# Substitutions in a minibinder against an archaeal UPF0175 family protein

A tryptophan on one of the target's helices is the most distinctive residue of this site, which also offers aliphatic side chains, other aromatic rings and scattered charges. The target is a UPF0175 family protein from Archaea, possibly a single domain of it.

Target sequence: METITIDLPKELIHVFKIRQKDLSKAVRESLAVELYRDGKISLGKAAEIAKMSKWEIFELLAAKKVPLQYYPEDLEQDIETLKKVLK

Starting binder, 72 residues in three helices: PTALQEMLYDLKGRFLVMAQTAPDAESEEHKEIRRKVRAVNKEFEKGTMTEEEVKEAFREVAALAEELLALQ

A model of the two together, with the target as the first chain:
């Protein structure tokens, strides 16, 4: 809810290939991804910073090829848990 | 039930990222898996699924997850 104001070079508009009004969104999304990749924030916090749903942040991570710390063993366990819930 | 829906929501998202970050993510098999899980998400986000439809979506995601594990 609380925000801070920072100055950014207008050259970023050309780097992101966007209109100036969209710069805030582009910066938020990029920052959320990098903080998540660095392990500094959770997935839920990344979605909050990016102003995205959880599905939208998953799509963003997929598009940027950012791996989760979620491995085949975890998926196998989740499938087994799911099967018990369905029965 | 809301608990089942939350489990499906998280599982399909994690699964999408796994399929996209795999070494051979550009293979037709991985592309098809991603297409199918996105279709499940689209139906899920309509918010009109019955309990039986949610359970069937779970079964579909589990089958897709087993396909992905077999490709690894």
């Amino acid at each position: 809810m609380e925000t801070i104001t920072i100055d950014l070079p207008k050259e970023l508009i050309h780097v992101f290939k966007i209109r100036q009004k969209d710069l805030s969104k582009a910066v938020r999304e990029s920052l959320a991804v990098e903080l998540y990749r660095d392990g500094k924030i959770s997935l839920g916090k990344a979605a909050e910073i990016a102003k995205m749903s959880k599905w939208e942040i998953f799509e963003l991570l997929a598009a940027k090829k950012v791996p989760l710390q979620y491995y085949p063993e975890d998926l196998e366990q989740d499938i087994e848990t799911l099967k018990k819930v369905l029965k | 039930p809301t608990a089942l829906q939350e489990m499906l929501y998280d599982l399909k998202g994690r699964f999408l990222v796994m399929a996209q970050t795999a070494p051979d993510a550009e293979s037709e098999e991985h592309k098809e898996i991603r297409r199918k899980v996105r279709a499940v998400n689209k139906e899920f986000e309509k918010g009109t699924m019955t309990e039986e439809e949610v359970k069937e979506a779970f079964r579909e995601v589990a089958a897709l997850a087993e396909e992905l594990l077999a490709l690894q």

Each design was compared with the parent, meaning the best design up to that point. All structures and binding outcomes were computed rather than measured.

## 1. A65W

The A65W variant probably bound less strongly. On binder helix 3, alanine had rested against target Leu75 and Ile79. Tryptophan also reached Pro72, but binder Leu69 lost its contacts with target Pro72, Leu75 and Glu76, suggesting that the ring crowded out a useful neighbour.

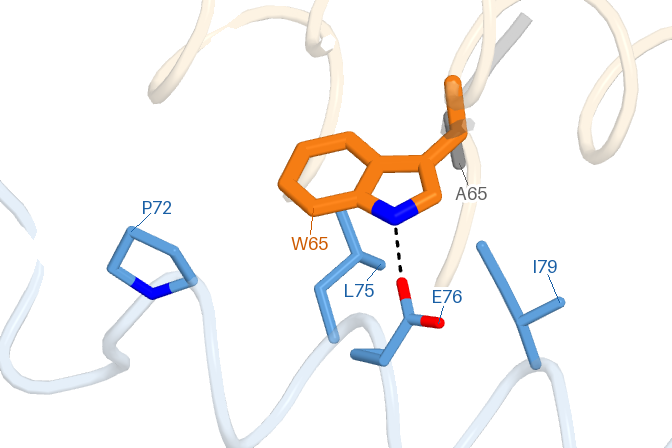
A65W, with the old side chain gray, the new one orange, and target Pro72, Leu75, Glu76 and Ile79 blue. Dashes in these pictures mark polar contacts in a single prediction; a bond that most other predictions lack is treated as absent in the text.

## 2. N41M

Introduced into helix 2, N41M severely compromised the predicted affinity. Asparagine had lain against target Trp55, whereas the methionine variant could not be placed reliably on the target. The longer side chain may not have fitted beside the indole.

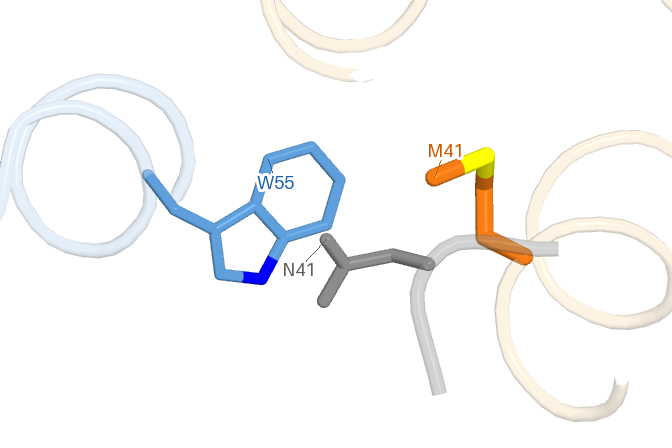
N41M beside target Trp55.

## 3. E45F

The computed outcome of E45F was a loss of binding. This helix 2 glutamate had only grazed target Trp55, and phenylalanine found no lasting partner. A few contacts appeared along helix 1, so the contacts did not explain the loss.

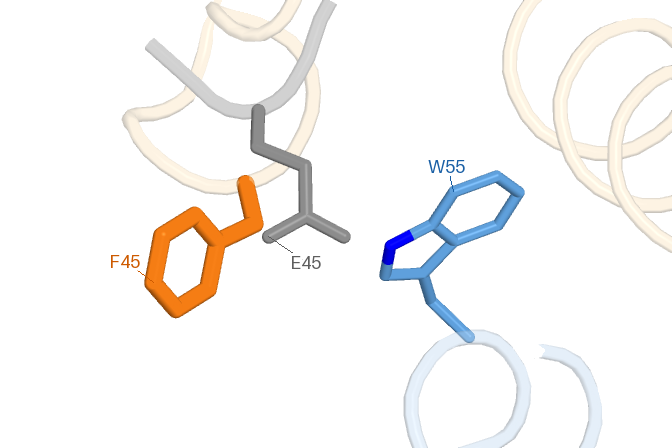
E45F with target Trp55.

## 4. Y9I

With Y9I, the target was predicted to find the binder a tighter partner, and this design became the parent. On helix 1, tyrosine had touched target Lys54 and Trp55 and hydrogen-bonded to the Trp55 backbone. Isoleucine kept only Lys54, but binder Leu4 now met target Leu86, while binder Met7 and Leu11 met target Leu82. The smaller side chain perhaps let the helix settle better.

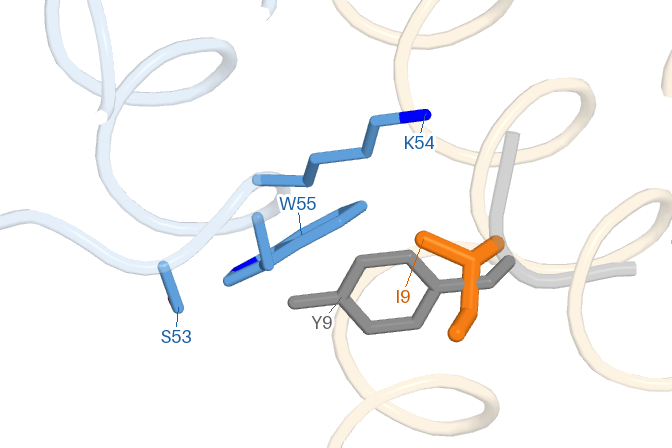
Y9I with target Ser53, Lys54 and Trp55.

## 5. R59S

The R59S variant was expected to bind about as strongly, and it was not kept. The helix 3 arginine had merely brushed target Leu86, and serine made no stable contact, so there was apparently little to lose.

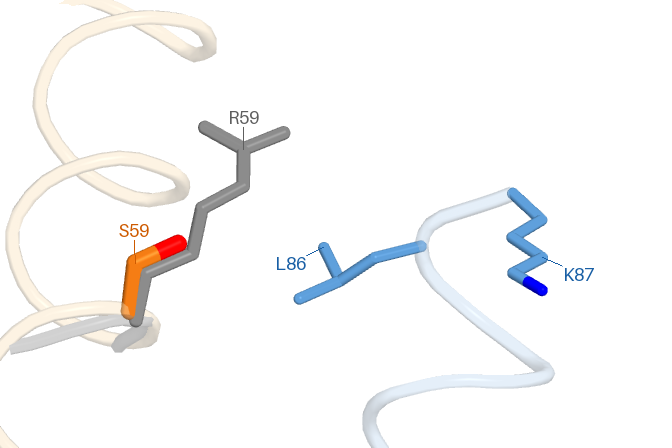
R59S with target Leu86 and Lys87.

## 6. F58L

Placed in helix 3, F58L improved the modelled affinity and was carried forward. Leucine retained the ring's contacts with target Leu82 and Leu86 but dropped Lys83. Binder Arg59 gained a hydrogen bond to the target's Leu86 backbone and binder Glu66 reached target Ile79, although the recent contacts of binder Leu4 and Leu11 disappeared. A compact aliphatic group may have nested better between the target's leucines.

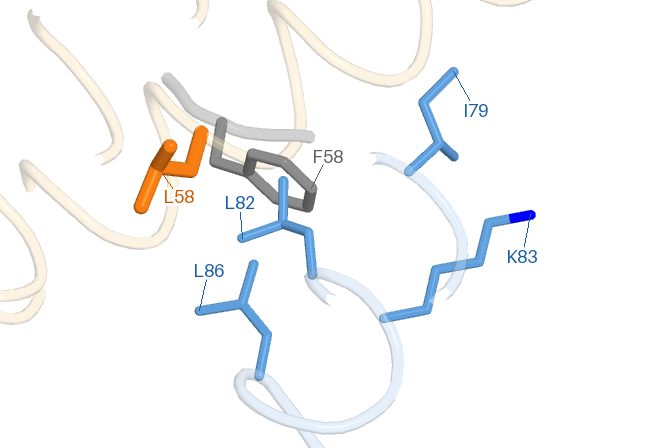
F58L with target Ile79, Leu82, Lys83 and Leu86.

## 7. F15E and K55R

Together, F15E and K55R brought a large predicted loss of binding. On helix 1, glutamate gave up phenylalanine's faint contact with target Leu75. On helix 3, arginine stayed against target Leu86 and added a hydrogen bond to the Val85 backbone. Despite other gains, binder Ile9 left target Lys54, and binder Met18 left target Tyr70 and Pro72. A charge near a hydrophobic surface was a plausible cause, but neither substitution was tested alone.

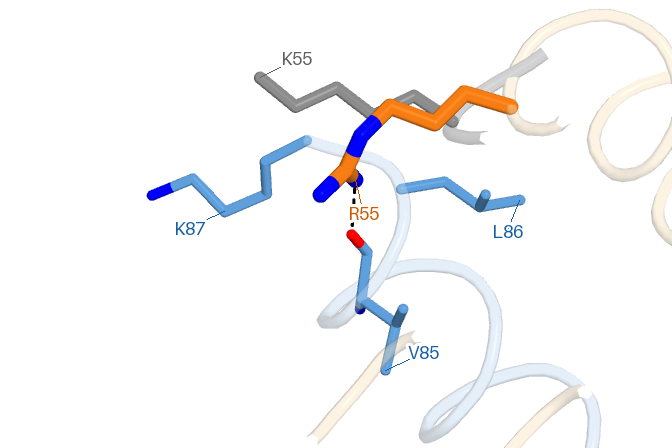
K55R with target Val85, Leu86 and Lys87, the old binder laid onto the new pose.

## 8. M18R and R38P

With M18R and R38P, the binder was modelled as a much looser partner. Met18 on helix 1 had nestled among target Tyr70, Pro72 and Leu75, while arginine only skimmed the first two. On helix 2, proline removed Arg38's contact with target Trp55 and its salt bridge to Glu59, and may have distorted the helix. Either substitution could have been responsible.

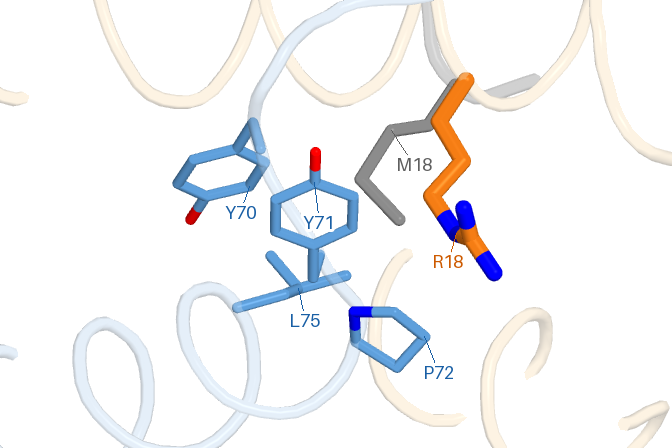
M18R with target Tyr70, Tyr71, Pro72 and Leu75.

## 9. V17A

The V17A variant probably bound far less strongly. This helix 1 valine had fitted against target Phe58, Ala62 and Leu68, of which alanine reached only Leu68. Binder Arg14 also lost target Leu68 and its salt bridge to Asp78, and binder Leu16 lost target Ala62. Removing two methyl groups seemingly loosened the whole cluster.

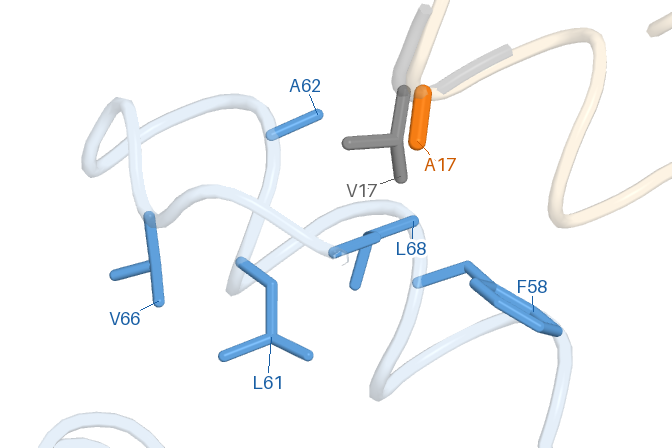
V17A with target Phe58, Leu61, Ala62, Val66 and Leu68.

## 10. L16F

Introduced into helix 1, L16F roughly conserved the predicted affinity, and the parent stayed. Phenylalanine covered target Trp55, Glu59 and Ala62 just as leucine had, and extra contacts elsewhere brought no clear benefit. The position appeared to have room for a larger hydrophobic group without needing one.

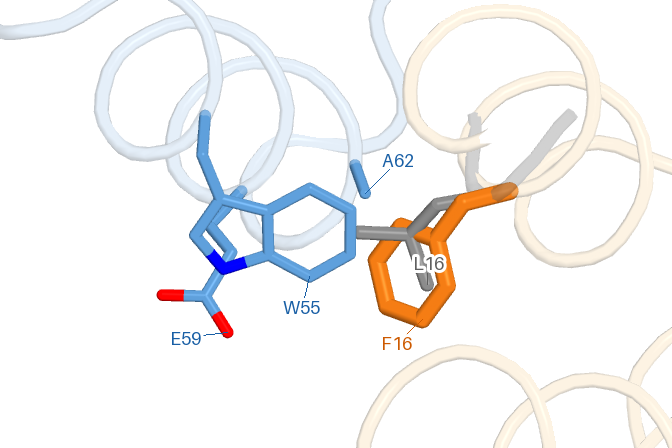
L16F with target Trp55, Glu59 and Ala62.

## 11. R14W

The modelled outcome of R14W was a loss of binding. The helix 1 arginine had lain along target Phe58, Leu68 and Tyr70 while pairing with Asp78. Tryptophan kept that packing and added target Tyr36 and Leu43, but could not form the salt bridge. A flexible, positive side chain may suit this spot better than a rigid ring.

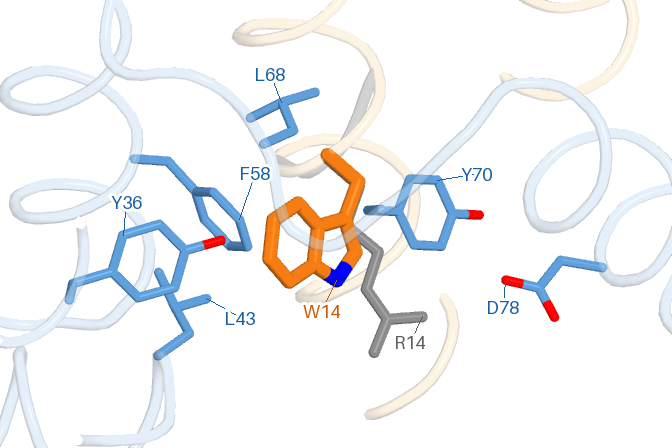
R14W with target Tyr36, Leu43, Phe58, Leu68, Tyr70 and Asp78.

## 12. L16P

With L16P, the target was expected to find the binder a far looser partner. Leucine's contacts with target Trp55, Glu59 and Ala62 shrank to a glancing touch on Trp55. Unlike leucine or phenylalanine, proline lacks a backbone amide hydrogen, so it probably disturbed helix 1 as well.

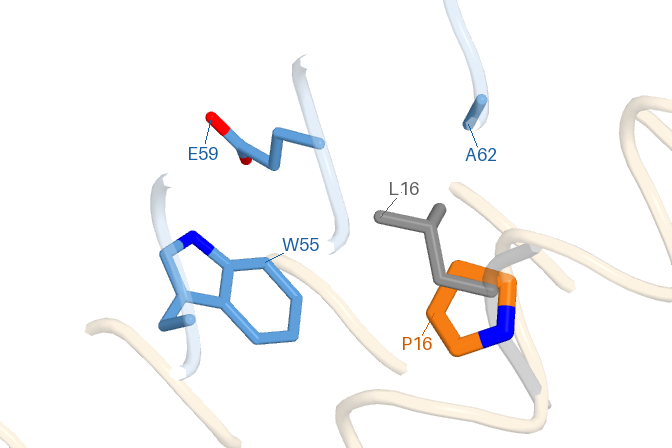
L16P with target Trp55, Glu59 and Ala62.

## 13. G13M

The G13M variant was predicted to bind much less strongly. Glycine on helix 1 had sat just within reach of target Trp55 and Phe58, and methionine yielded no trustworthy bound arrangement. The absence of a side chain was likely what let the helix approach those rings.

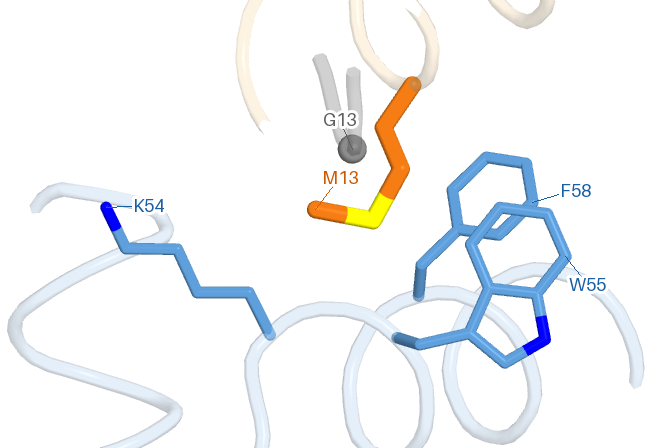
G13M with target Lys54, Trp55 and Phe58.

## 14. K12M and R14K

Introduced together into helix 1, K12M and R14K improved the computed affinity, and both were kept. Met12 lay against target Trp55 as lysine had, but without a charge. Lys14 preserved arginine's packing with target Phe58, Leu68 and Tyr70 but lacked the Asp78 salt bridge, so that bridge seemed dispensable here. Methionine may have suited the indole better, though the credit could not be divided.

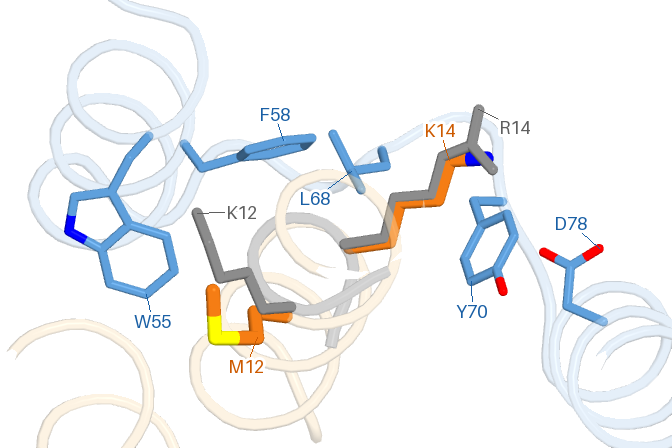
K12M and R14K with target Trp55, Phe58, Leu68, Tyr70 and Asp78.

## 15. A65G

The predicted outcome of A65G was a gain in binding, making this the new parent. Glycine retained little of alanine's contact with target Leu75 and Ile79. However, binder Leu11 now met target Asp78 and Leu82, and binder Lys14 formed a salt bridge to Asp78. Glycine usually costs helix stability, but here it may have allowed closer seating, consistent with tryptophan's poorer showing.

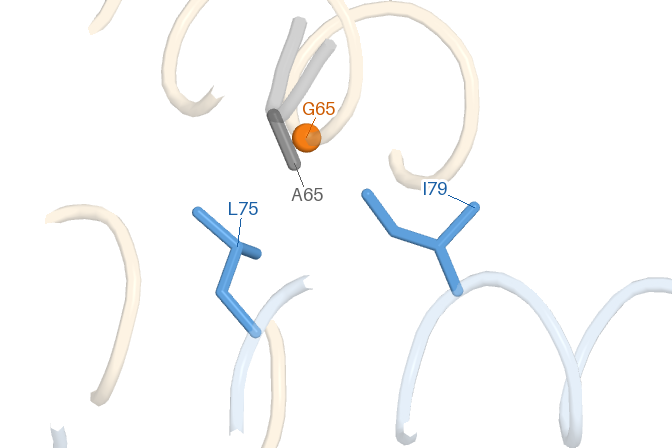
A65G with target Leu75 and Ile79.

## 16. P1Q and G65A

With P1Q and G65A, the binder became a looser partner in the prediction, and neither was kept. Neither residue at the binder's N terminus engaged the target steadily. Alanine regained target Leu75 and Ile79, while the contacts just gained by binder Leu11 and Lys14 vanished. This mirrored the previous design and pointed to position 65, although P1Q was never tested alone.

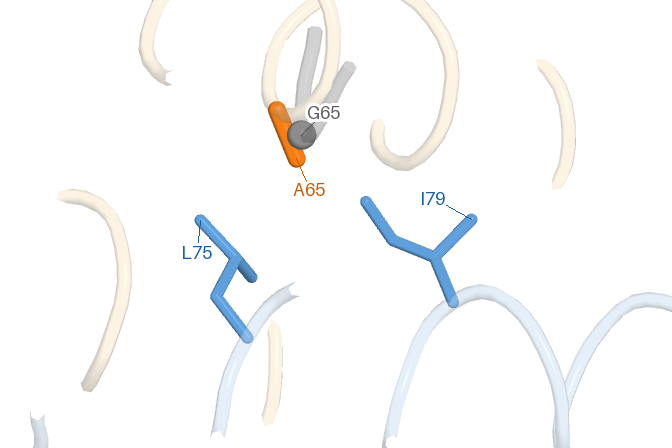
G65A with target Leu75 and Ile79.

## What this target wants from a binder

Design 15 was the best overall, carrying Y9I, K12M, R14K, F58L and A65G. It was predicted to bind far better than the start, with a confidently modelled interface.

Final sequence: PTALQEMLIDLMGKFLVMAQTAPDAESEEHKEIRRKVRAVNKEFEKGTMTEEEVKEALREVAALGEELLALQ

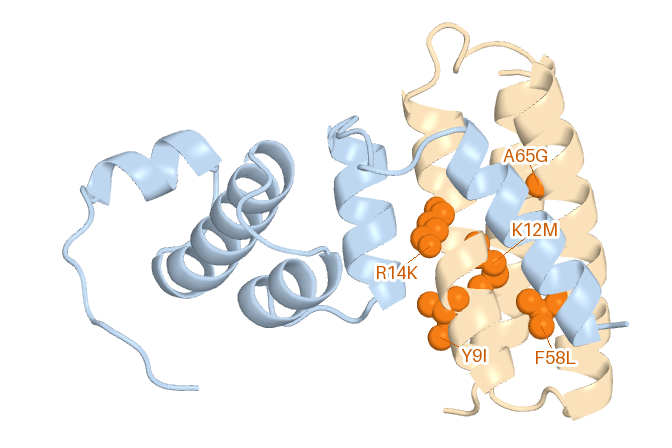
The final complex, with the target pale blue, the binder pale orange and side chains that differ from the start as orange spheres.

The predictions favored a largely hydrophobic face on binder helix 1: valine at 17 against target Phe58 and Leu68, leucine or phenylalanine at 16 beside target Trp55, and methionine at 18 against target Tyr70 and Pro72. They preferred isoleucine to tyrosine at 9, and favored methionine at 12 paired with lysine at 14, whose charge could reach target Asp78.

On helix 2, the favored designs kept Asn41 against target Trp55 and Arg38 paired with target Glu59. On helix 3, smaller residues did better, with leucine at 58 facing target Leu82 and Leu86, and glycine at 65 facing Leu75 and Ile79.

The predictions argued against added bulk at binder positions 13, 41 and 65, aromatic replacements at 14 and 45, trimming Val17, and proline within the contacting helices. They often rewarded the fit of a whole helix over extra contacts from one side chain.